# Nanobody variants against an Xcc1710-like domain

The target was an Xcc1710-like domain-containing protein from Pseudomonadota.

Target sequence: MKLHQDNNDNANVVTGYGDDHIMVNKLRHDGNLILTADSIHAPWAPLVRGDLVALSAEDLAAVAALRPEIIIVGTGRRQRFPAPVLLRPLIEARIGFEFMDLAAACRTYNILVAEGRAVALALLFESAP

Starting nanobody, numbered sequentially along the chain: QVQLVESGGGLVQAGGSLRLSCAASGFISEIYLMGWYRQAPGKQRELVAAIFSNGYPLYADFVEGRFTISRGNAKNTVYLQMNSLSVEDTAVYYCATHLRLRGRLAEYYWGQGTQVTVSS

Predicted complex (target, then binder):
Amino acid sequence: MKLHQDNNDNANVVTGYGDDHIMVNKLRHDGNLILTADSIHAPWAPLVRGDLVALSAEDLAAVAALRPEIIIVGTGRRQRFPAPVLLRPLIEARIGFEFMDLAAACRTYNILVAEGRAVALALLFESAP
Amino acid sequence: QVQLVESGGGLVQAGGSLRLSCAASGFISEIYLMGWYRQAPGKQRELVAAIFSNGYPLYADFVEGRFTISRGNAKNTVYLQMNSLSVEDTAVYYCATHLRLRGRLAEYYWGQGTQVTVSS
């Protein structure tokens, strides 16, 4: 049994995903995006894929600008890590961060939202929508 | 539980040097990053330097080549060599780590801080 959110809570939770999309509260969203409990930000980093080749510090700064406690970056089918220099905006802002595969990122986001934590989920898909 | 213990602070004359050390102990499964932040009275805590597990360092702009962060031979230890100190470097210096424990997300963990005082 999932720990309860209030029936009137409109928190965004992940209810499904694929190689090019995520389901948020049963609604489909295509392509890379940033998800928080109360907002969805798209487009975000639209040419970047899970392999991180085109990821920039500005892409991560855009997530940091939402001022979450924690950023979870989903890197598609496998866990991947960026070049350390790209993490400067997060480190300077003292924001916690993790890089995880898509499935782990979505599960962890839902857990943190249920705990009331200020988490941002930033998803980089394997495929263009 | 993770404990971070700083040492090496103290009083030093302007132009002098100090070496800070920090050791992490307790139940530790993964450390991605260790580093140093500082807080002067009435100011916000700010990054000084950080070092990743692969040895890559990052420095705040105000460091301007004066400080060097390094990892110790023992796991989970970092040092901050501070040279050419000025009165503006007076602050409490905090060790911090970005740590992942099994089954929990990594967050920043903090030590109690060590005082650095630079006199003119």

All structures and binding outcomes described here were predicted, not measured.

## The CDR3 and CDR2 contacts

In round 1, the model expected binding to rise with His98Tyr. Like the histidine, the tyrosine lay against target Phe97 and hydrogen-bonded to its backbone, but it also reached target Gly96. The larger ring may have covered this surface better, outweighing losses that included binder Glu107's salt bridge to target Arg117. This variant became the current lead.

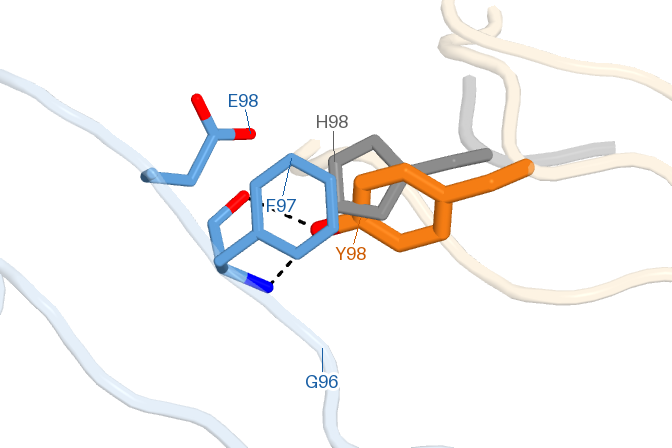
Binder His98Tyr beside target Gly96, Phe97 and Glu98, with the old side chain gray, the new one orange and target residues blue. Dashes in these pictures mark polar contacts in a single prediction; the text counts only contacts that most of the models share.

In round 2, Phe52Trp and Tyr56Phe in CDR2 greatly weakened predicted binding. Binder Phe52 had rested on target Pro84, Leu87 and Ile91, whereas tryptophan exchanged Ile91 for Phe97. Binder Tyr56 had covered target Pro84 and Val85, but phenylalanine only grazed Pro84. Either replacement could have spoiled the fit to this nonpolar helical surface.

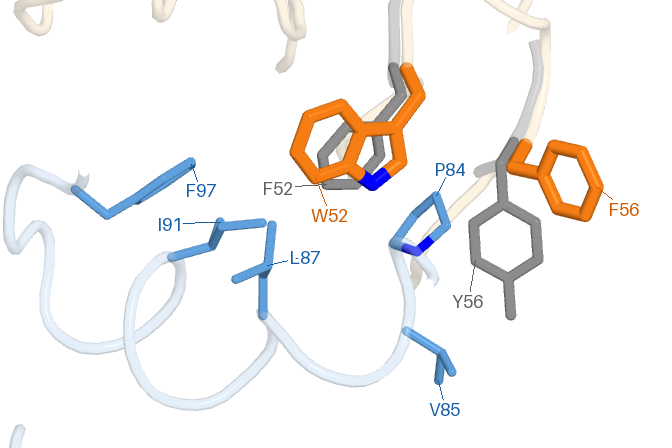
Binder Phe52Trp and Tyr56Phe with target Pro84, Val85, Leu87, Ile91 and Phe97.

Carrying Phe52Pro in round 3, the binder was predicted to bind far worse than the current lead. Proline reached only target Pro84, and binder Tyr56 lost its hold on target Pro84 and Val85. The small, constrained residue probably could not span the patch and may have distorted CDR2.

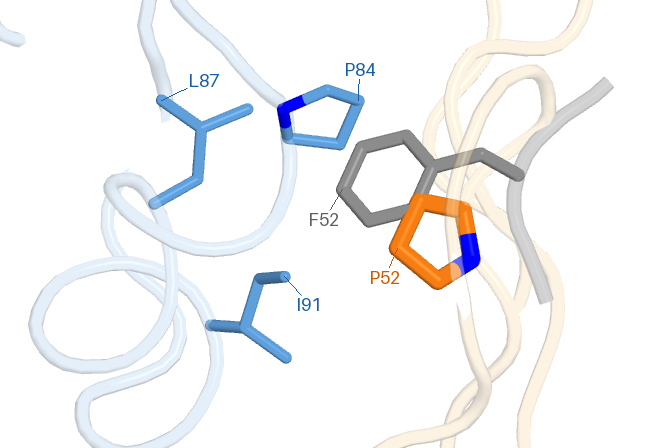
Binder Phe52Pro with target Pro84, Leu87 and Ile91.

For Tyr108Trp in round 4, binding was expected to stay about the same. In CDR3, tryptophan kept the tyrosine's contacts with target Arg94 and Ile95, adding packing against Ile91 and a hydrogen bond to the Arg94 backbone. Binder Leu58, however, lost target Val85. The extra contacts brought no clear benefit, and Tyr108 was retained.

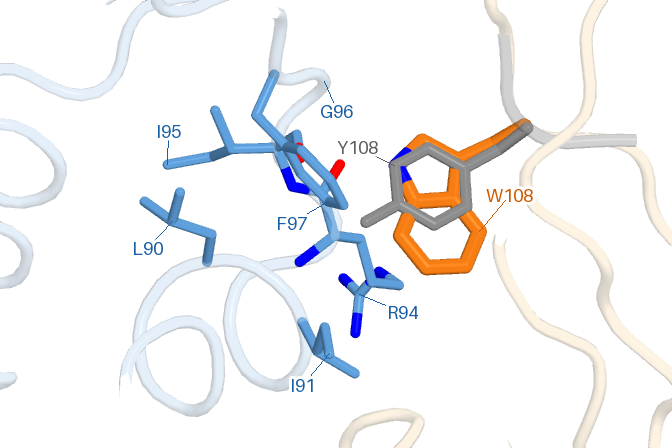
Binder Tyr108Trp with target residues including Ile91, Arg94 and Ile95.

In round 5, Arg100Leu in CDR3 sharply reduced modelled binding. Arginine had formed a salt bridge with target Glu98, whereas leucine merely brushed Phe97 and Glu98. Binder Leu105 also lost contact with that glutamate. A shorter, nonpolar side chain seemed a poor neighbor for the acidic group.

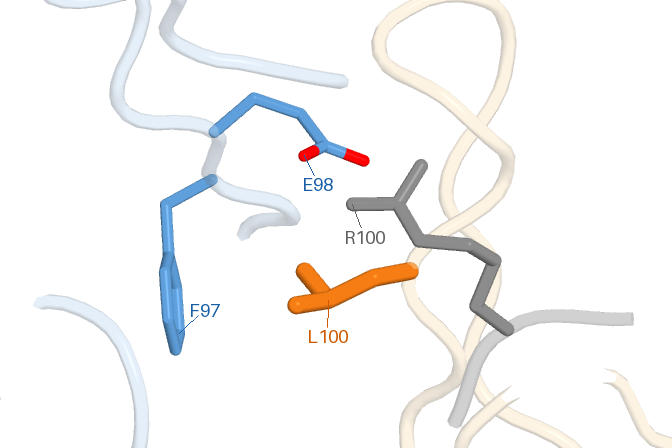
Binder Arg100Leu with target Phe97 and Glu98.

## CDR1 and CDR2 along the target helix

With Leu33Ile and Leu58Arg in round 6, the binder was predicted to bind much worse than the current lead. Binder Leu33 had touched target Ile91, and binder Leu58 had lain against target Val85 and Arg88. The variant could not be placed reliably, so its contacts were unknown. Repulsion from target Arg88 was plausible, as was a poor isoleucine fit, but this round could not separate them.

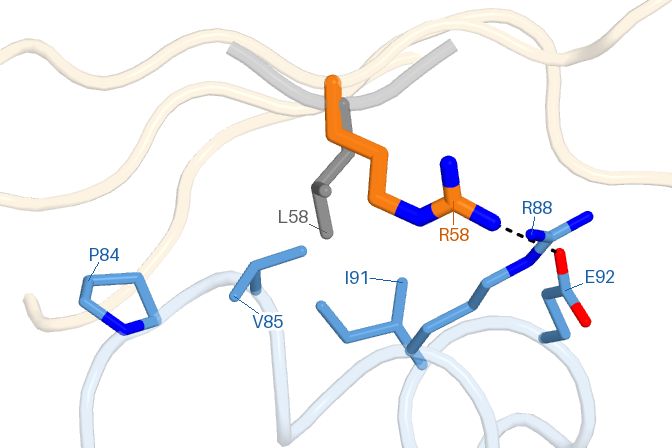
Binder Leu58Arg with target residues including Val85, Arg88 and Glu92.

For Leu33Phe in round 7, the model expected stronger binding. The ring kept leucine's contact with target Ile91 and extended to Phe97, while binder Tyr32 gained a hydrogen bond to target Glu98. An aromatic side chain appeared well suited to bridging the target's helix and strand. The replacement joined Tyr98 in the current lead.

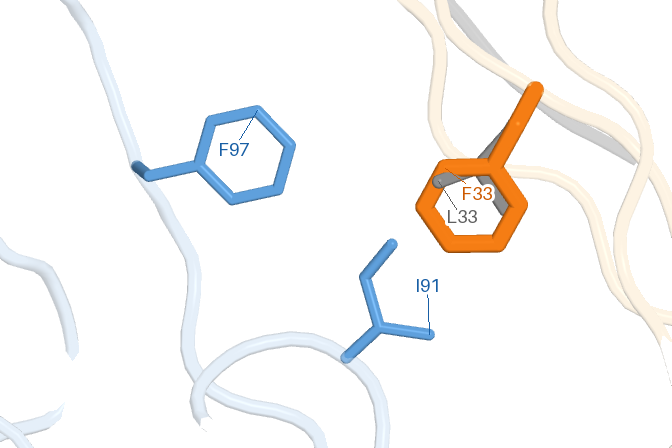
Binder Leu33Phe with target Ile91 and Phe97.

In round 8, Phe33Ile greatly weakened predicted binding. Isoleucine still touched target Ile91 and Phe97, although binder Tyr32 lost its hydrogen bond to target Glu98. The contacts hardly explained so large a drop; a flat ring may have filled the space better than a smaller, β-branched side chain.

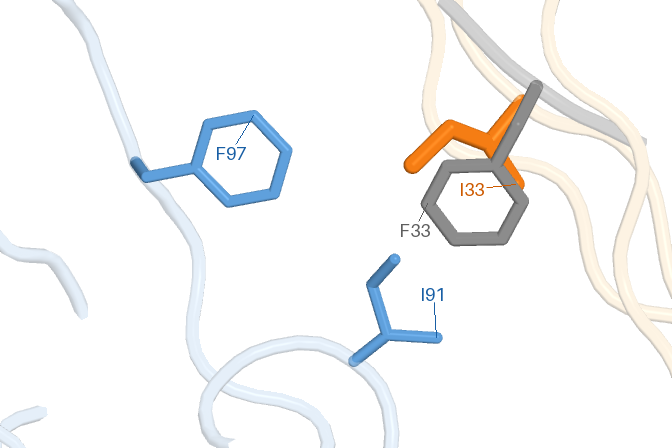
Binder Phe33Ile with target Ile91 and Phe97.

## The target strand and the interface rim

Carrying Tyr98Gln in round 9, the binder was computed to bind far worse than the current lead. Glutamine preserved both the packing against target Gly96 and Phe97 and the hydrogen bond to the Phe97 backbone. No lost contact accounted for the result, suggesting that the aromatic surface itself mattered.

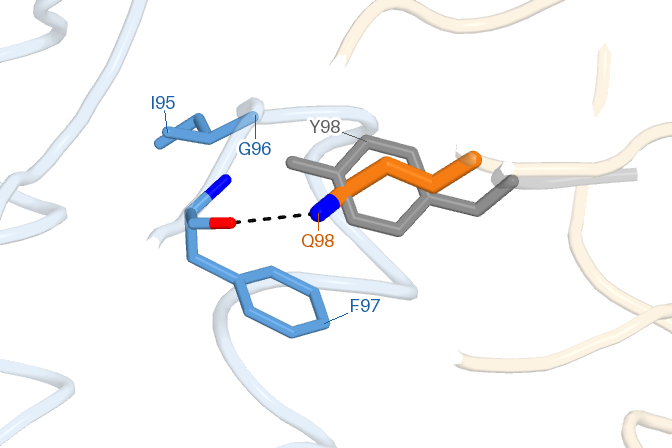
Binder Tyr98Gln with target Ile95, Gly96 and Phe97.

For Leu105Asp in round 10, the model expected binding to fall steeply. This CDR3 leucine had nestled against target Glu98 and Leu112. Aspartate scarcely reached Leu112, and binder Ala106 lost its backbone hydrogen bond to target Glu98. A carboxylate was probably unwelcome between a nonpolar residue and another acid.

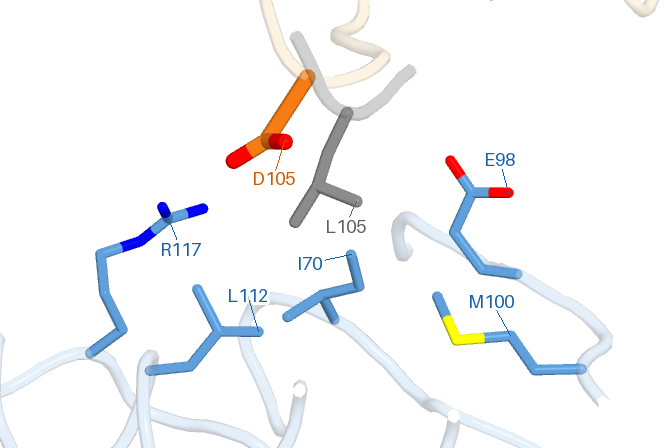
Binder Leu105Asp with target Ile70, Glu98, Met100, Leu112 and Arg117.

In round 11, Asn54Arg in CDR2 left predicted binding essentially unchanged. Asparagine had only skimmed target Pro84, and arginine found no consistent partner. The position seemed peripheral, and the replacement was not kept.

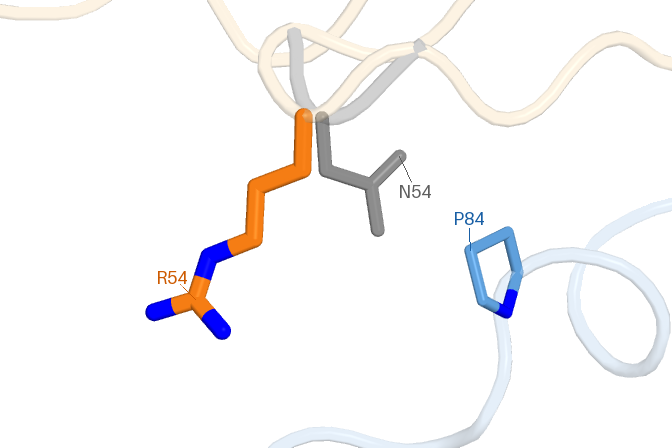
Binder Asn54Arg with target Pro84.

With Tyr98Phe and Ala106His in round 12, the binder was predicted to bind better than the current lead. Phenylalanine stayed against target Gly96 and Phe97 but, lacking the hydroxyl, gave up the hydrogen bond. Histidine kept alanine's backbone hydrogen bond to target Glu98 and added packing and a side-chain hydrogen bond there.

Binder Tyr32 meanwhile traded its bond to target Glu98 for contact with Leu87. Binder Arg100 lost its salt bridge, which was evidently dispensable here, perhaps because histidine now partnered the glutamate. Neither replacement could be credited alone, and both were carried forward.

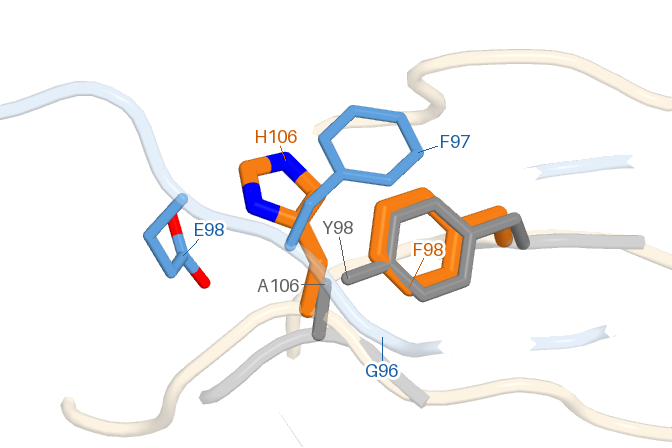
Binder Tyr98Phe and Ala106His with target Gly96, Phe97 and Glu98.

## The surface around target Leu87, Phe97 and Glu98

In round 13, Tyr32Ile and His106Leu severely weakened modelled binding. Binder Tyr32 had lain against target Leu87 and Phe97, and binder His106 had engaged target Glu98. No dependable binding arrangement emerged for the variant. Losing the aromatic ring in CDR1, the polar partner in CDR3, or both could have been responsible.

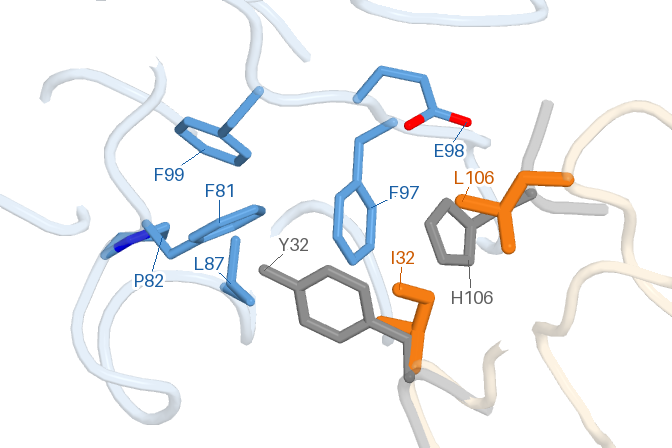
Binder Tyr32Ile and His106Leu, superimposed on the earlier design's pose, near target Leu87, Phe97 and Glu98.

For Phe52Trp alone in round 14, the model expected a large fall in binding. Tryptophan kept target Leu87 but left Pro84 and Ile91 for Phe81 and Phe99. Binder Leu58 and Leu105 also lost target Arg88 and Thr108, respectively. The bulkier ring apparently shifted the binder, suggesting that it had contributed to the result of round 2 as well.

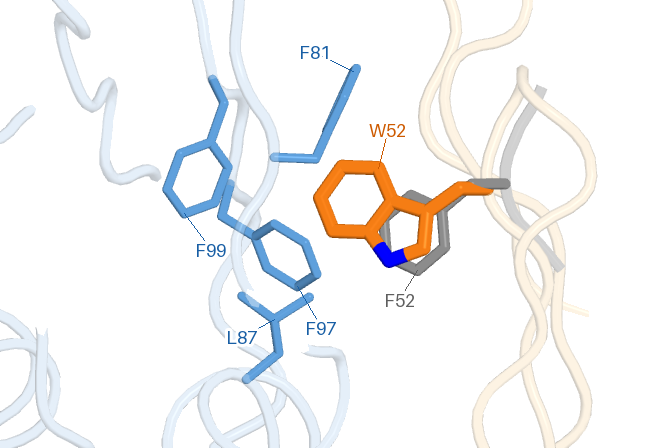
Binder Phe52Trp, with the old binder superimposed on the new pose, beside target Phe81, Leu87, Phe97 and Phe99.

Carrying Tyr32Met in round 15, the binder was predicted to bind much worse than the current lead. Where tyrosine had packed against target Leu87 and Phe97, methionine made only glancing contact with Phe97 and Glu98. Target Glu98 also lost its packing with binder Leu105 and its hydrogen bond to the backbone of binder His106. The rigid ring may therefore have helped to seat CDR3 too.

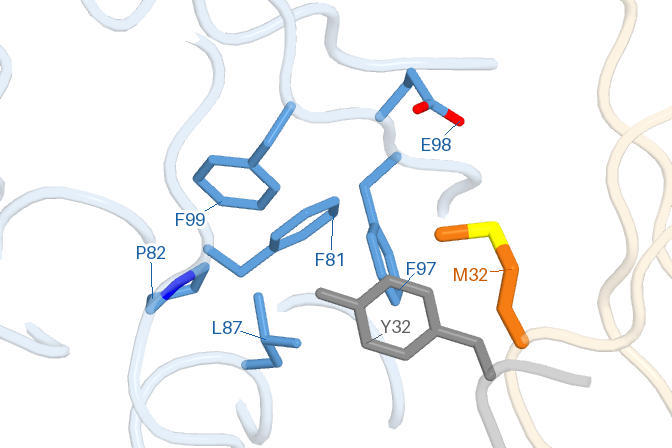
Binder Tyr32Met with target residues including Leu87, Phe97 and Glu98.

In round 16, His106Ala and Tyr108Trp greatly reduced predicted binding. Alanine retained only the backbone hydrogen bond to target Glu98, although binder Tyr32 and Arg100 regained their polar contacts with it. Tryptophan still lay against target Arg94 and Ile95, with the hydrogen bond moving from the Ile95 backbone to that of Arg94. Binder Tyr32 and Leu58 lost target Leu87 and Val85, respectively. Removal of the histidine was the likelier cause, since Tyr108Trp had been roughly neutral in round 4, albeit in a different background.

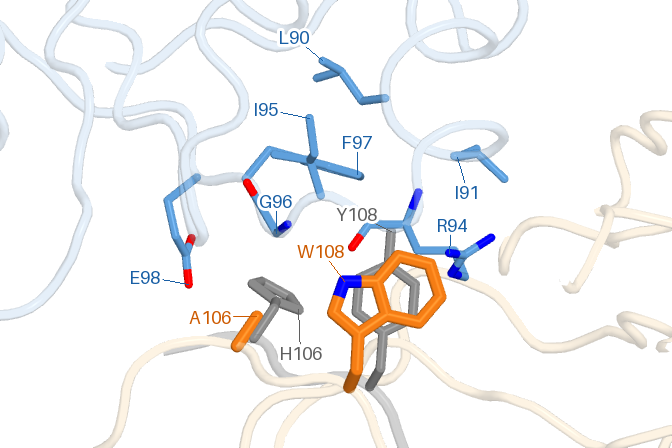
Binder His106Ala and Tyr108Trp with target residues including Arg94, Ile95 and Glu98.

## The whole interface

The best design came from round 12. It differed from the start by Leu33Phe, His98Phe and Ala106His, and was predicted to bind far better, with a confidently modelled interface.

Final sequence: QVQLVESGGGLVQAGGSLRLSCAASGFISEIYFMGWYRQAPGKQRELVAAIFSNGYPLYADFVEGRFTISRGNAKNTVYLQMNSLSVEDTAVYYCATFLRLRGRLHEYYWGQGTQVTVSS

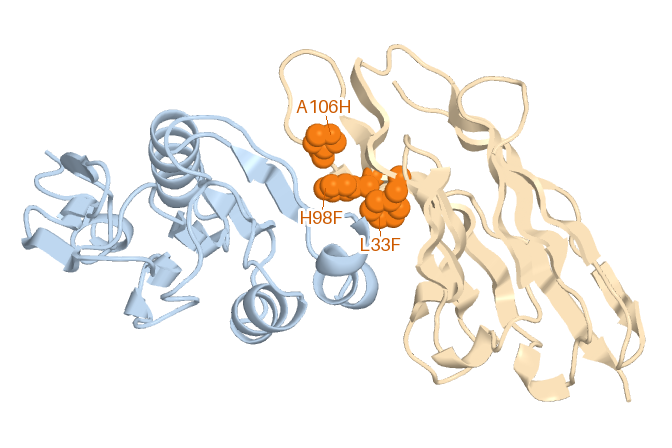
The final complex, with the target pale blue, the binder pale orange and side chains that differ from the start shown as orange spheres.

The predictions favored aromatic side chains at binder positions 32, 33, 52 and 98, covering the nonpolar target surface formed by Pro84, Leu87, Ile91, Gly96 and Phe97. Tyrosine suited position 32, phenylalanine suited 33 and 52, and either ring served at 98. Around target Glu98, they favored binder Arg100, a nonpolar Leu105 reaching target Leu112, and probably a hydrogen-bonding His106.

Binder Tyr56, Leu58 and Tyr59 lined the target helix, while framework residues Tyr37, Arg45, Leu47 and Trp110 engaged target Ile91, Glu92 and Arg94, though none was varied alone. Binder position 54 tolerated arginine, and 108 tolerated tryptophan as a single replacement. The predictions disfavored nonaromatic residues at binder positions 32, 33 and 98, proline or tryptophan at 52, leucine at 100 and aspartate at 105.